# Nanobody mutations against a bacterial GNAT family acetyltransferase

The target was a bacterial GNAT family acetyltransferase.

Target sequence: MEIRDVTSADIPAAVILWSRVGLTRPWNPPETDLQRALDGPTSTVLGAFDGERGLVGTAMVGHDGHRGWIYYLAVDSGHRSTGLGRQLMAAAETWLRAEGAVKVQLMIRSGNDAVLGFYDHLGYEDSDVQVRSKWLDR

Starting nanobody, numbered sequentially rather than by an antibody scheme: QVQLQESGGGLVQPGGSLRLSCAASGFTFSLRKMRWYRQAPGEEREFVAFINSSGSATNYADSVKGRFTISRDNGKNTLYLQMNSLKPEDTAVYFCVAEDPLRGYSWGQGTQVTVSS

Predicted complex (target, then binder):
Amino acid sequence: MEIRDVTSADIPAAVILWSRVGLTRPWNPPETDLQRALDGPTSTVLGAFDGERGLVGTAMVGHDGHRGWIYYLAVDSGHRSTGLGRQLMAAAETWLRAEGAVKVQLMIRSGNDAVLGFYDHLGYEDSDVQVRSKWLDR
Amino acid sequence: QVQLQESGGGLVQPGGSLRLSCAASGFTFSLRKMRWYRQAPGEEREFVAFINSSGSATNYADSVKGRFTISRDNGKNTLYLQMNSLKPEDTAVYFCVAEDPLRGYSWGQGTQVTVSS
Repeated sequence: MEIRDVTSADIPAAVILWSRVGLTRPWNPPETDLQRALDGPTSTVLGAFDGERGLVGTAMVGHDGHRGWIYYLAVDSGHRSTGLGRQLMAAAETWLRAEGAVKVQLMIRSGNDAVLGFYDHLGYEDSDVQVRSKWLDR
Repeated sequence: QVQLQESGGGLVQPGGSLRLSCAASGFTFSLRKMRWYRQAPGEEREFVAFINSSGSATNYADSVKGRFTISRDNGKNTLYLQMNSLKPEDTAVYFCVAEDPLRGYSWGQGTQVTVSS
């Protein structure tokens, strides 16, 4: 298993993986987000590559001068329970430490309680905040 | 084993130019994002420039925008920094940096740039 940056050539595979695991919506196409994350110095997308199966996991990671953030943590269904999610989170945290971040955050969609234990085990705590959002292009 | 070897530093007068090179080995250079950092005496290391794996996207610290250009030659496994209109404030050791998601950043040994009349 090799963990490295996703490249522009890997974008189609990443989008397929994200669709398969339920991380994408029709009104929020991910290709632009991927390319932006790859093209700047404050973000990247990490990929896990199986030599025979290709891209089997991702984590998008970045920082905004205040906090680190992780998005699009995805693991192919055939690699669940192998520790790959933990490896991707560890790589993202290593990347953020190298960038000087001291705290990382992520969001968990309401009703996705199955992943709470995973993040709890990695030391992620409830931030005791509400997330509010507004679309700037509607 | 990742190896990064910078060269091209030296003494230059204000307004002058230098071109730094970084020879890379021990990893697949064309798949890695690369950066230049610098460190002036008594200061912390400072971001200078970023380039994505293909070379199609770049970013710069505000202090060097318009004067410095980062580039790469993936056929030669070499990263470059063209430094124009140099100022005394650019005096520093310049480091080539490769991203390693498992081990953090890999750093070269650095090359000294001194801008002085």

Every structure here was computed, and every verdict on binding came from a predicted score for the interface, not from a measurement.

## Round 1: Gly104→Phe

Binder Gly104, in CDR3, became phenylalanine in a starting design that could not be placed reliably on the target. The mutation was computed to be unfavorable, and the starting design remained the parent sequence. The variant's placement was also uncertain, so no contacts could explain the result.

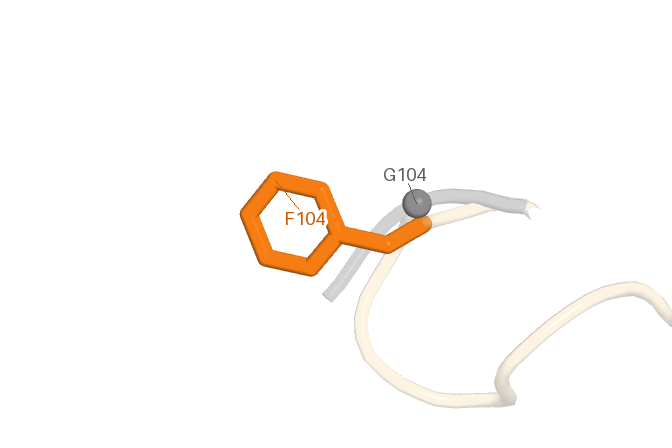
Gly104→Phe, with the old binder overlaid on the new pose, the old residue gray and the new orange; target residues, blue in close-ups, are too distant to appear. Throughout, dashed lines are the polar contacts of just the one model drawn; some don't hold up in repeat predictions, and the text doesn't count them.

## Round 2: Ser53→Asn

Asparagine replaced binder Ser53 in CDR2, whose contacts were likewise undefined. The predicted effect was positive, and the variant became the parent sequence. The complex now had a credible pose, with Asn53 against target Thr7. The longer polar side chain may have reached this loop more easily.

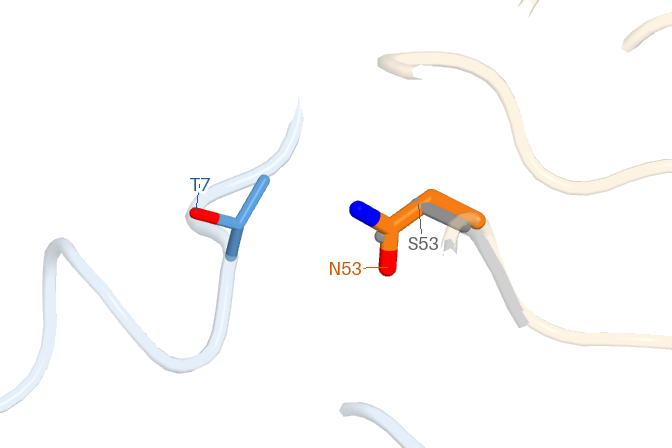
Ser53→Asn beside target Thr7.

## Round 3: Leu31→Ser

Binder Leu31, which rested against target Arg4 from CDR1, was changed to serine. The variant was inferior by the score and was dropped. Its pose became uncertain, perhaps because a small hydroxyl side chain could not replace leucine's packing along the arginine.

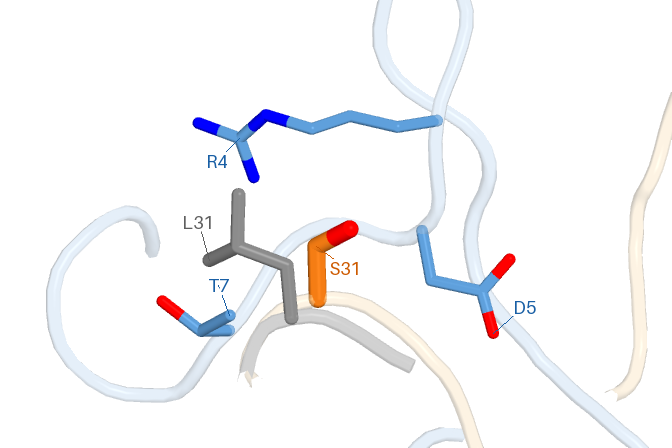
Leu31→Ser with target Arg4, Asp5 and Thr7.

## Round 4: Gly104→Ser

Serine replaced binder Gly104, which now grazed Thr94 and Ala98 on a target helix. This was computed to be strongly unfavorable, and glycine stayed. No dependable pose emerged. Since phenylalanine had also lost, the loop may have needed glycine's small size or backbone freedom.

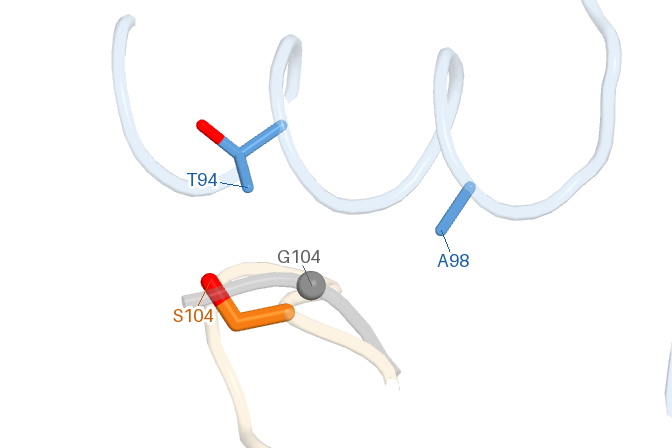
Gly104→Ser overlaid on the earlier pose, with target Thr94 and Ala98.

## Round 5: Leu102→His

In CDR3, binder Leu102 lay against Ile3 of a target strand and was mutated to histidine. The predicted effect was strongly negative, so the parent sequence stood. The binder could no longer be positioned with confidence; the polar imidazole was plausibly a poorer partner for isoleucine.

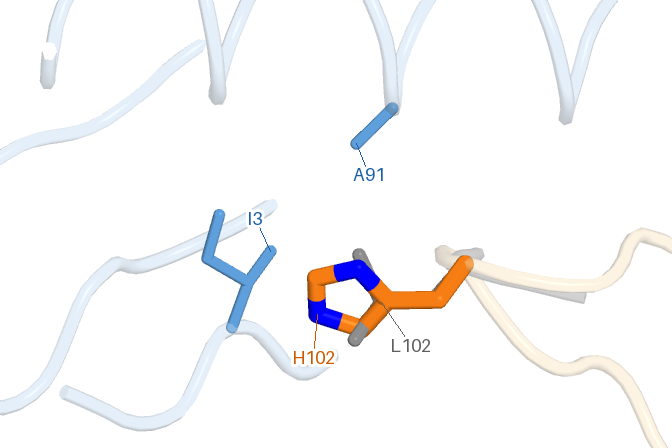
Leu102→His with target Ile3 and Ala91.

## Round 6: Leu31→Ile

Binder Leu31, still against target Arg4, was exchanged for its isomer isoleucine. By the score, the variant was far inferior, and it was discarded. It had no reliable pose. With hydrophobicity nearly unchanged, the likely difficulty was shape, as isoleucine branches closer to the backbone.

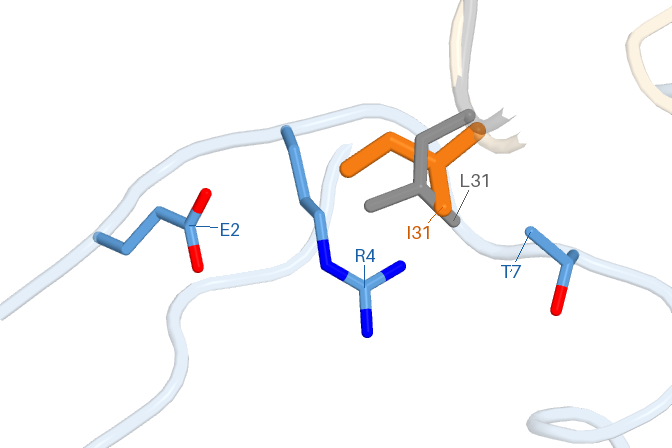
Leu31→Ile with target Glu2, Arg4 and Thr7.

## Round 7: Lys33→Arg

Arginine replaced binder Lys33 in CDR1. The lysine had contacted target Asp5 and Leu38 and hydrogen-bonded to Thr44 and the backbones of Leu38 and Ser43. The mutation was computed to be strongly favorable and entered the parent sequence.

Arg33 formed a salt bridge with target Asp5, packed against Asp5 and Thr44, and hydrogen-bonded to Thr44 and the backbones of Gly40 and Ser43. The Leu38 contacts disappeared, as did packing between binder Glu99 and target Trp95. The broad guanidinium group probably outweighed these losses by engaging the acid and nearby carbonyls at once.

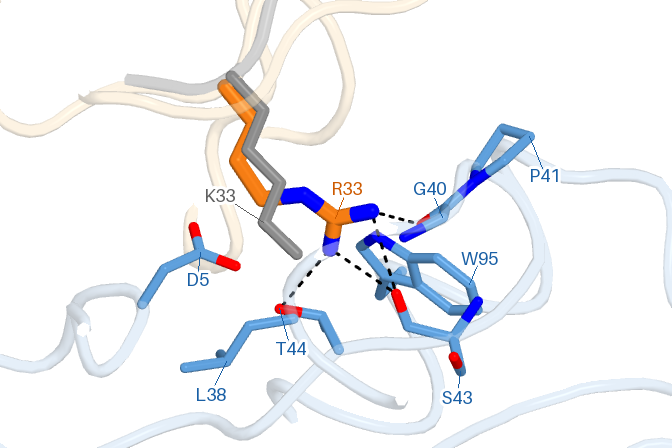
Lys33→Arg among target Asp5, Leu38, Gly40, Pro41, Ser43, Thr44 and Trp95.

## Round 8: Leu31→Tyr

Tyrosine was tried in place of binder Leu31, the neighbor of target Arg4. The predicted effect was negative, and leucine was retained. Tyr31 still met Arg4, but binder Tyr105 lost its packing against target Glu99. The larger ring may have shifted the binder without gaining a new partner.

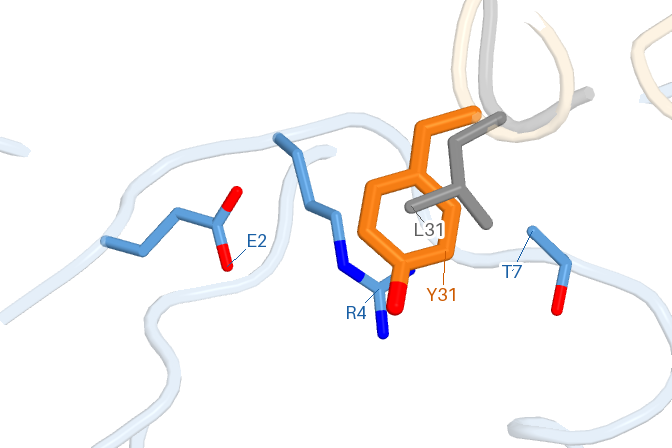
Leu31→Tyr with target Glu2, Arg4 and Thr7.

## Round 9: Pro101→Val

Binder Pro101 in CDR3, which sat against target Ile3, Arg4 and Leu46, became valine. The result was inferior to the parent sequence by the score and was set aside. Valine touched the same residues, so the contacts did not explain the loss. Proline's rigidity may have helped shape the loop.

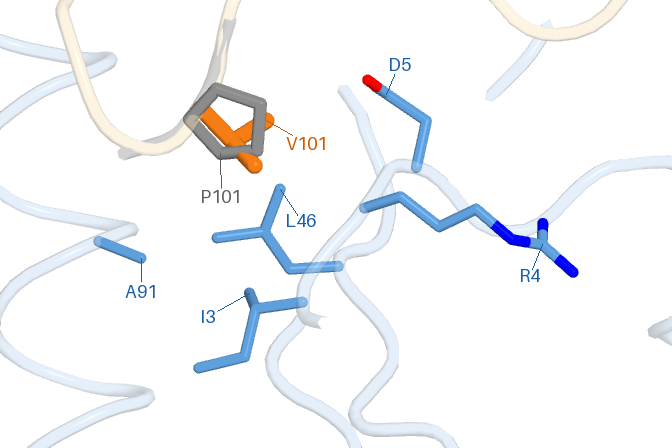
Pro101→Val with target Ile3, Arg4, Asp5, Leu46 and Ala91.

## Round 10: Leu102→Tyr

Binder Leu102, in contact with target Ile3, was mutated to tyrosine. The change was computed to be favorable and was carried forward. Tyr102 kept the packing and added a hydrogen bond to the Ile3 backbone. That bond may have compensated for packing lost between binder Pro101 and target Leu46, and between binder Tyr105 and target Glu99. Compared with histidine, tyrosine offered more nonpolar surface and a longer reach.

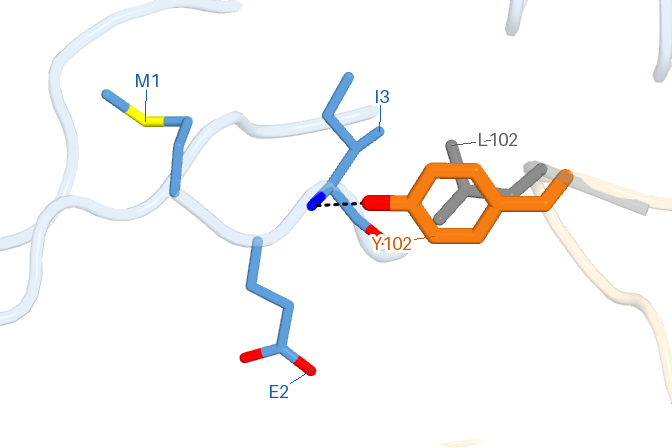
Leu102→Tyr with target Met1, Glu2 and Ile3.

## Round 11: Phe50→Val

Valine replaced binder Phe50, a CDR2 residue lying across target Asp39, Gly40 and Pro41. The predicted effect was large and negative, leaving the parent sequence unchanged. The model yielded no trustworthy pose. Valine was probably too short to cover the stretch that the flat ring had spanned.

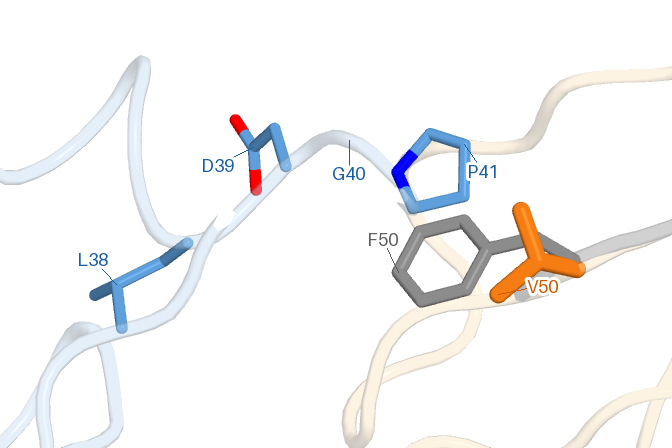
Phe50→Val overlaid on the earlier pose, with target Leu38, Asp39, Gly40 and Pro41.

## Round 12: Tyr105→Trp

Binder Tyr105 in CDR3, which touched target Ala98 and hydrogen-bonded to target Glu99, became tryptophan. The score placed the variant far inferior to the parent sequence, so tyrosine stayed.

Trp105 packed against both residues but lacked the hydrogen bond. Binder Pro101 traded target Ile3 for Leu46 and Trp95, and binder Tyr102 lost its bond to the Ile3 backbone. The bulkier ring appeared to have displaced CDR3 at the expense of its polar contacts.

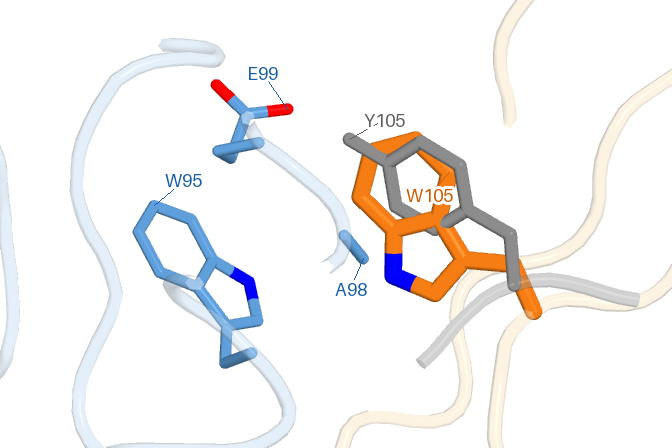
Tyr105→Trp with target Trp95, Ala98 and Glu99.

## Round 13: Asn59→Tyr

In CDR2, binder Asn59 leaned on target Pro41 and was changed to tyrosine. The predicted effect was roughly neutral, and the mutation was not adopted. Tyr59 also met Pro41, and its ring apparently added little.

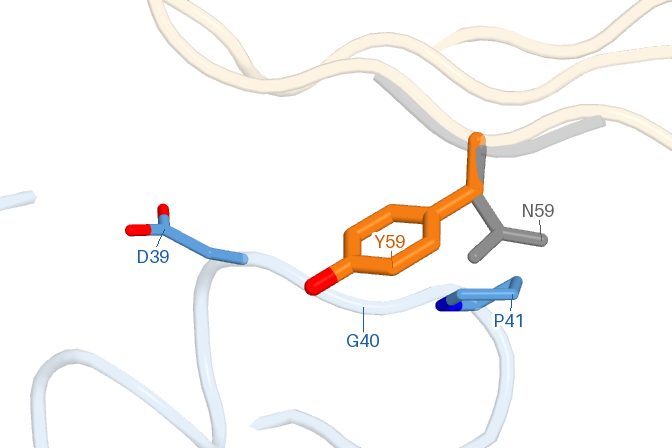
Asn59→Tyr with target Asp39, Gly40 and Pro41.

## Round 14: Pro101→Met

Methionine replaced binder Pro101, whose packing partner was now target Ile3. This was computed to be highly unfavorable, and proline was kept. Met101 contacted target Leu46 instead of Ile3. As with valine, removing proline's backbone constraint may have unsettled the loop.

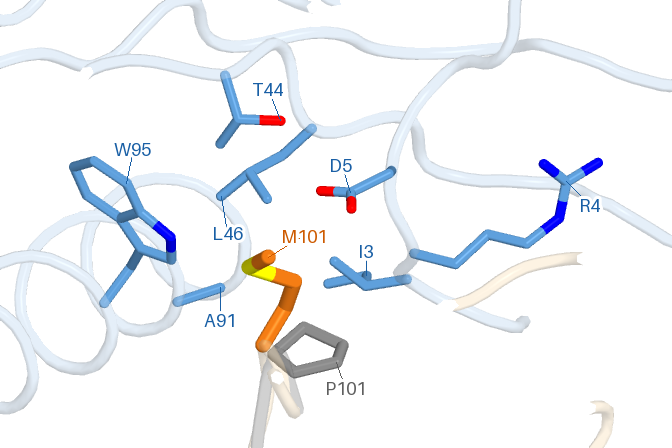
Pro101→Met among target Ile3, Arg4, Asp5, Thr44, Leu46, Ala91 and Trp95.

## Round 15: Arg33→Tyr

Binder Arg33 became tyrosine; the arginine had paired with target Asp5 and hydrogen-bonded to Thr44 and the Gly40 and Ser43 backbones. The predicted effect was strongly negative, and the variant was rejected. Its position on the target was unresolved. A neutral ring could not supply the salt bridge and probably fitted the polar site poorly.

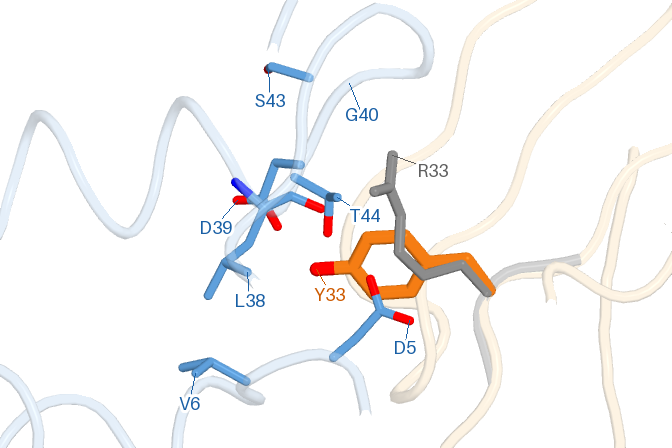
Arg33→Tyr overlaid on the earlier pose, with target residues including Asp5, Gly40, Ser43 and Thr44.

## The resulting design

The best design carried Ser53→Asn, Lys33→Arg and Leu102→Tyr. It was far superior to the start by the score, and its interface was predicted with confidence.

Final sequence: QVQLQESGGGLVQPGGSLRLSCAASGFTFSLRRMRWYRQAPGEEREFVAFINNSGSATNYADSVKGRFTISRDNGKNTLYLQMNSLKPEDTAVYFCVAEDPYRGYSWGQGTQVTVSS

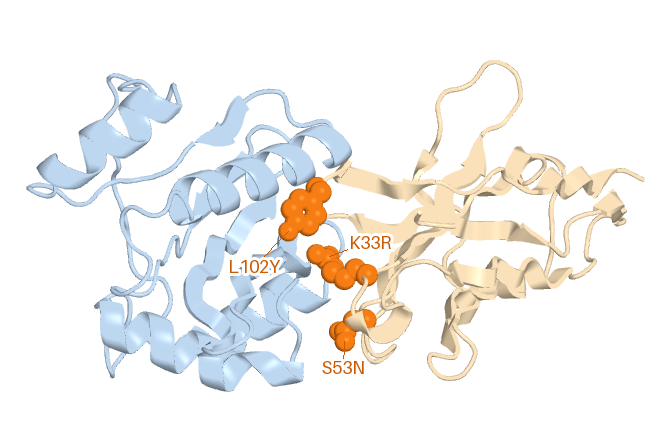
The final complex, with the target pale blue, the binder pale orange and the side chains from Lys33→Arg, Ser53→Asn and Leu102→Tyr as orange spheres.

## What the predictions favored

In CDR1, the predictions favored arginine at binder position 33, where it linked target Asp5 with Thr44 and nearby backbone. Lysine carried the same charge but did much less well. At position 31, leucine suited target Arg4 better than serine, isoleucine or tyrosine.

In CDR2, they favored Phe50 over a small aliphatic residue across target Asp39 to Pro41, and Asn53 beside target Thr7. Binder position 59 accepted asparagine or tyrosine. Other modelled contacts went untested: binder Arg35 and Phe47 met target Pro41, Arg35 formed a salt bridge with target Glu99, and binder Asn52 and Ala57 met target Asp39. Binder Glu99, also untested, hydrogen-bonded to target Trp95 but lay near the like charge of target Asp5.

In CDR3, the preferred residues were proline at 101, glycine at 104, and tyrosines that both packed and hydrogen-bonded, at 102 against target Ile3 and at 105 against target Ala98 and Glu99. The predictions argued against replacing that proline or glycine, putting a neutral ring at 33, or adding bulk at 31 or 105. The larger side chains that helped also gained a contact, and the biggest gain came with a new salt bridge.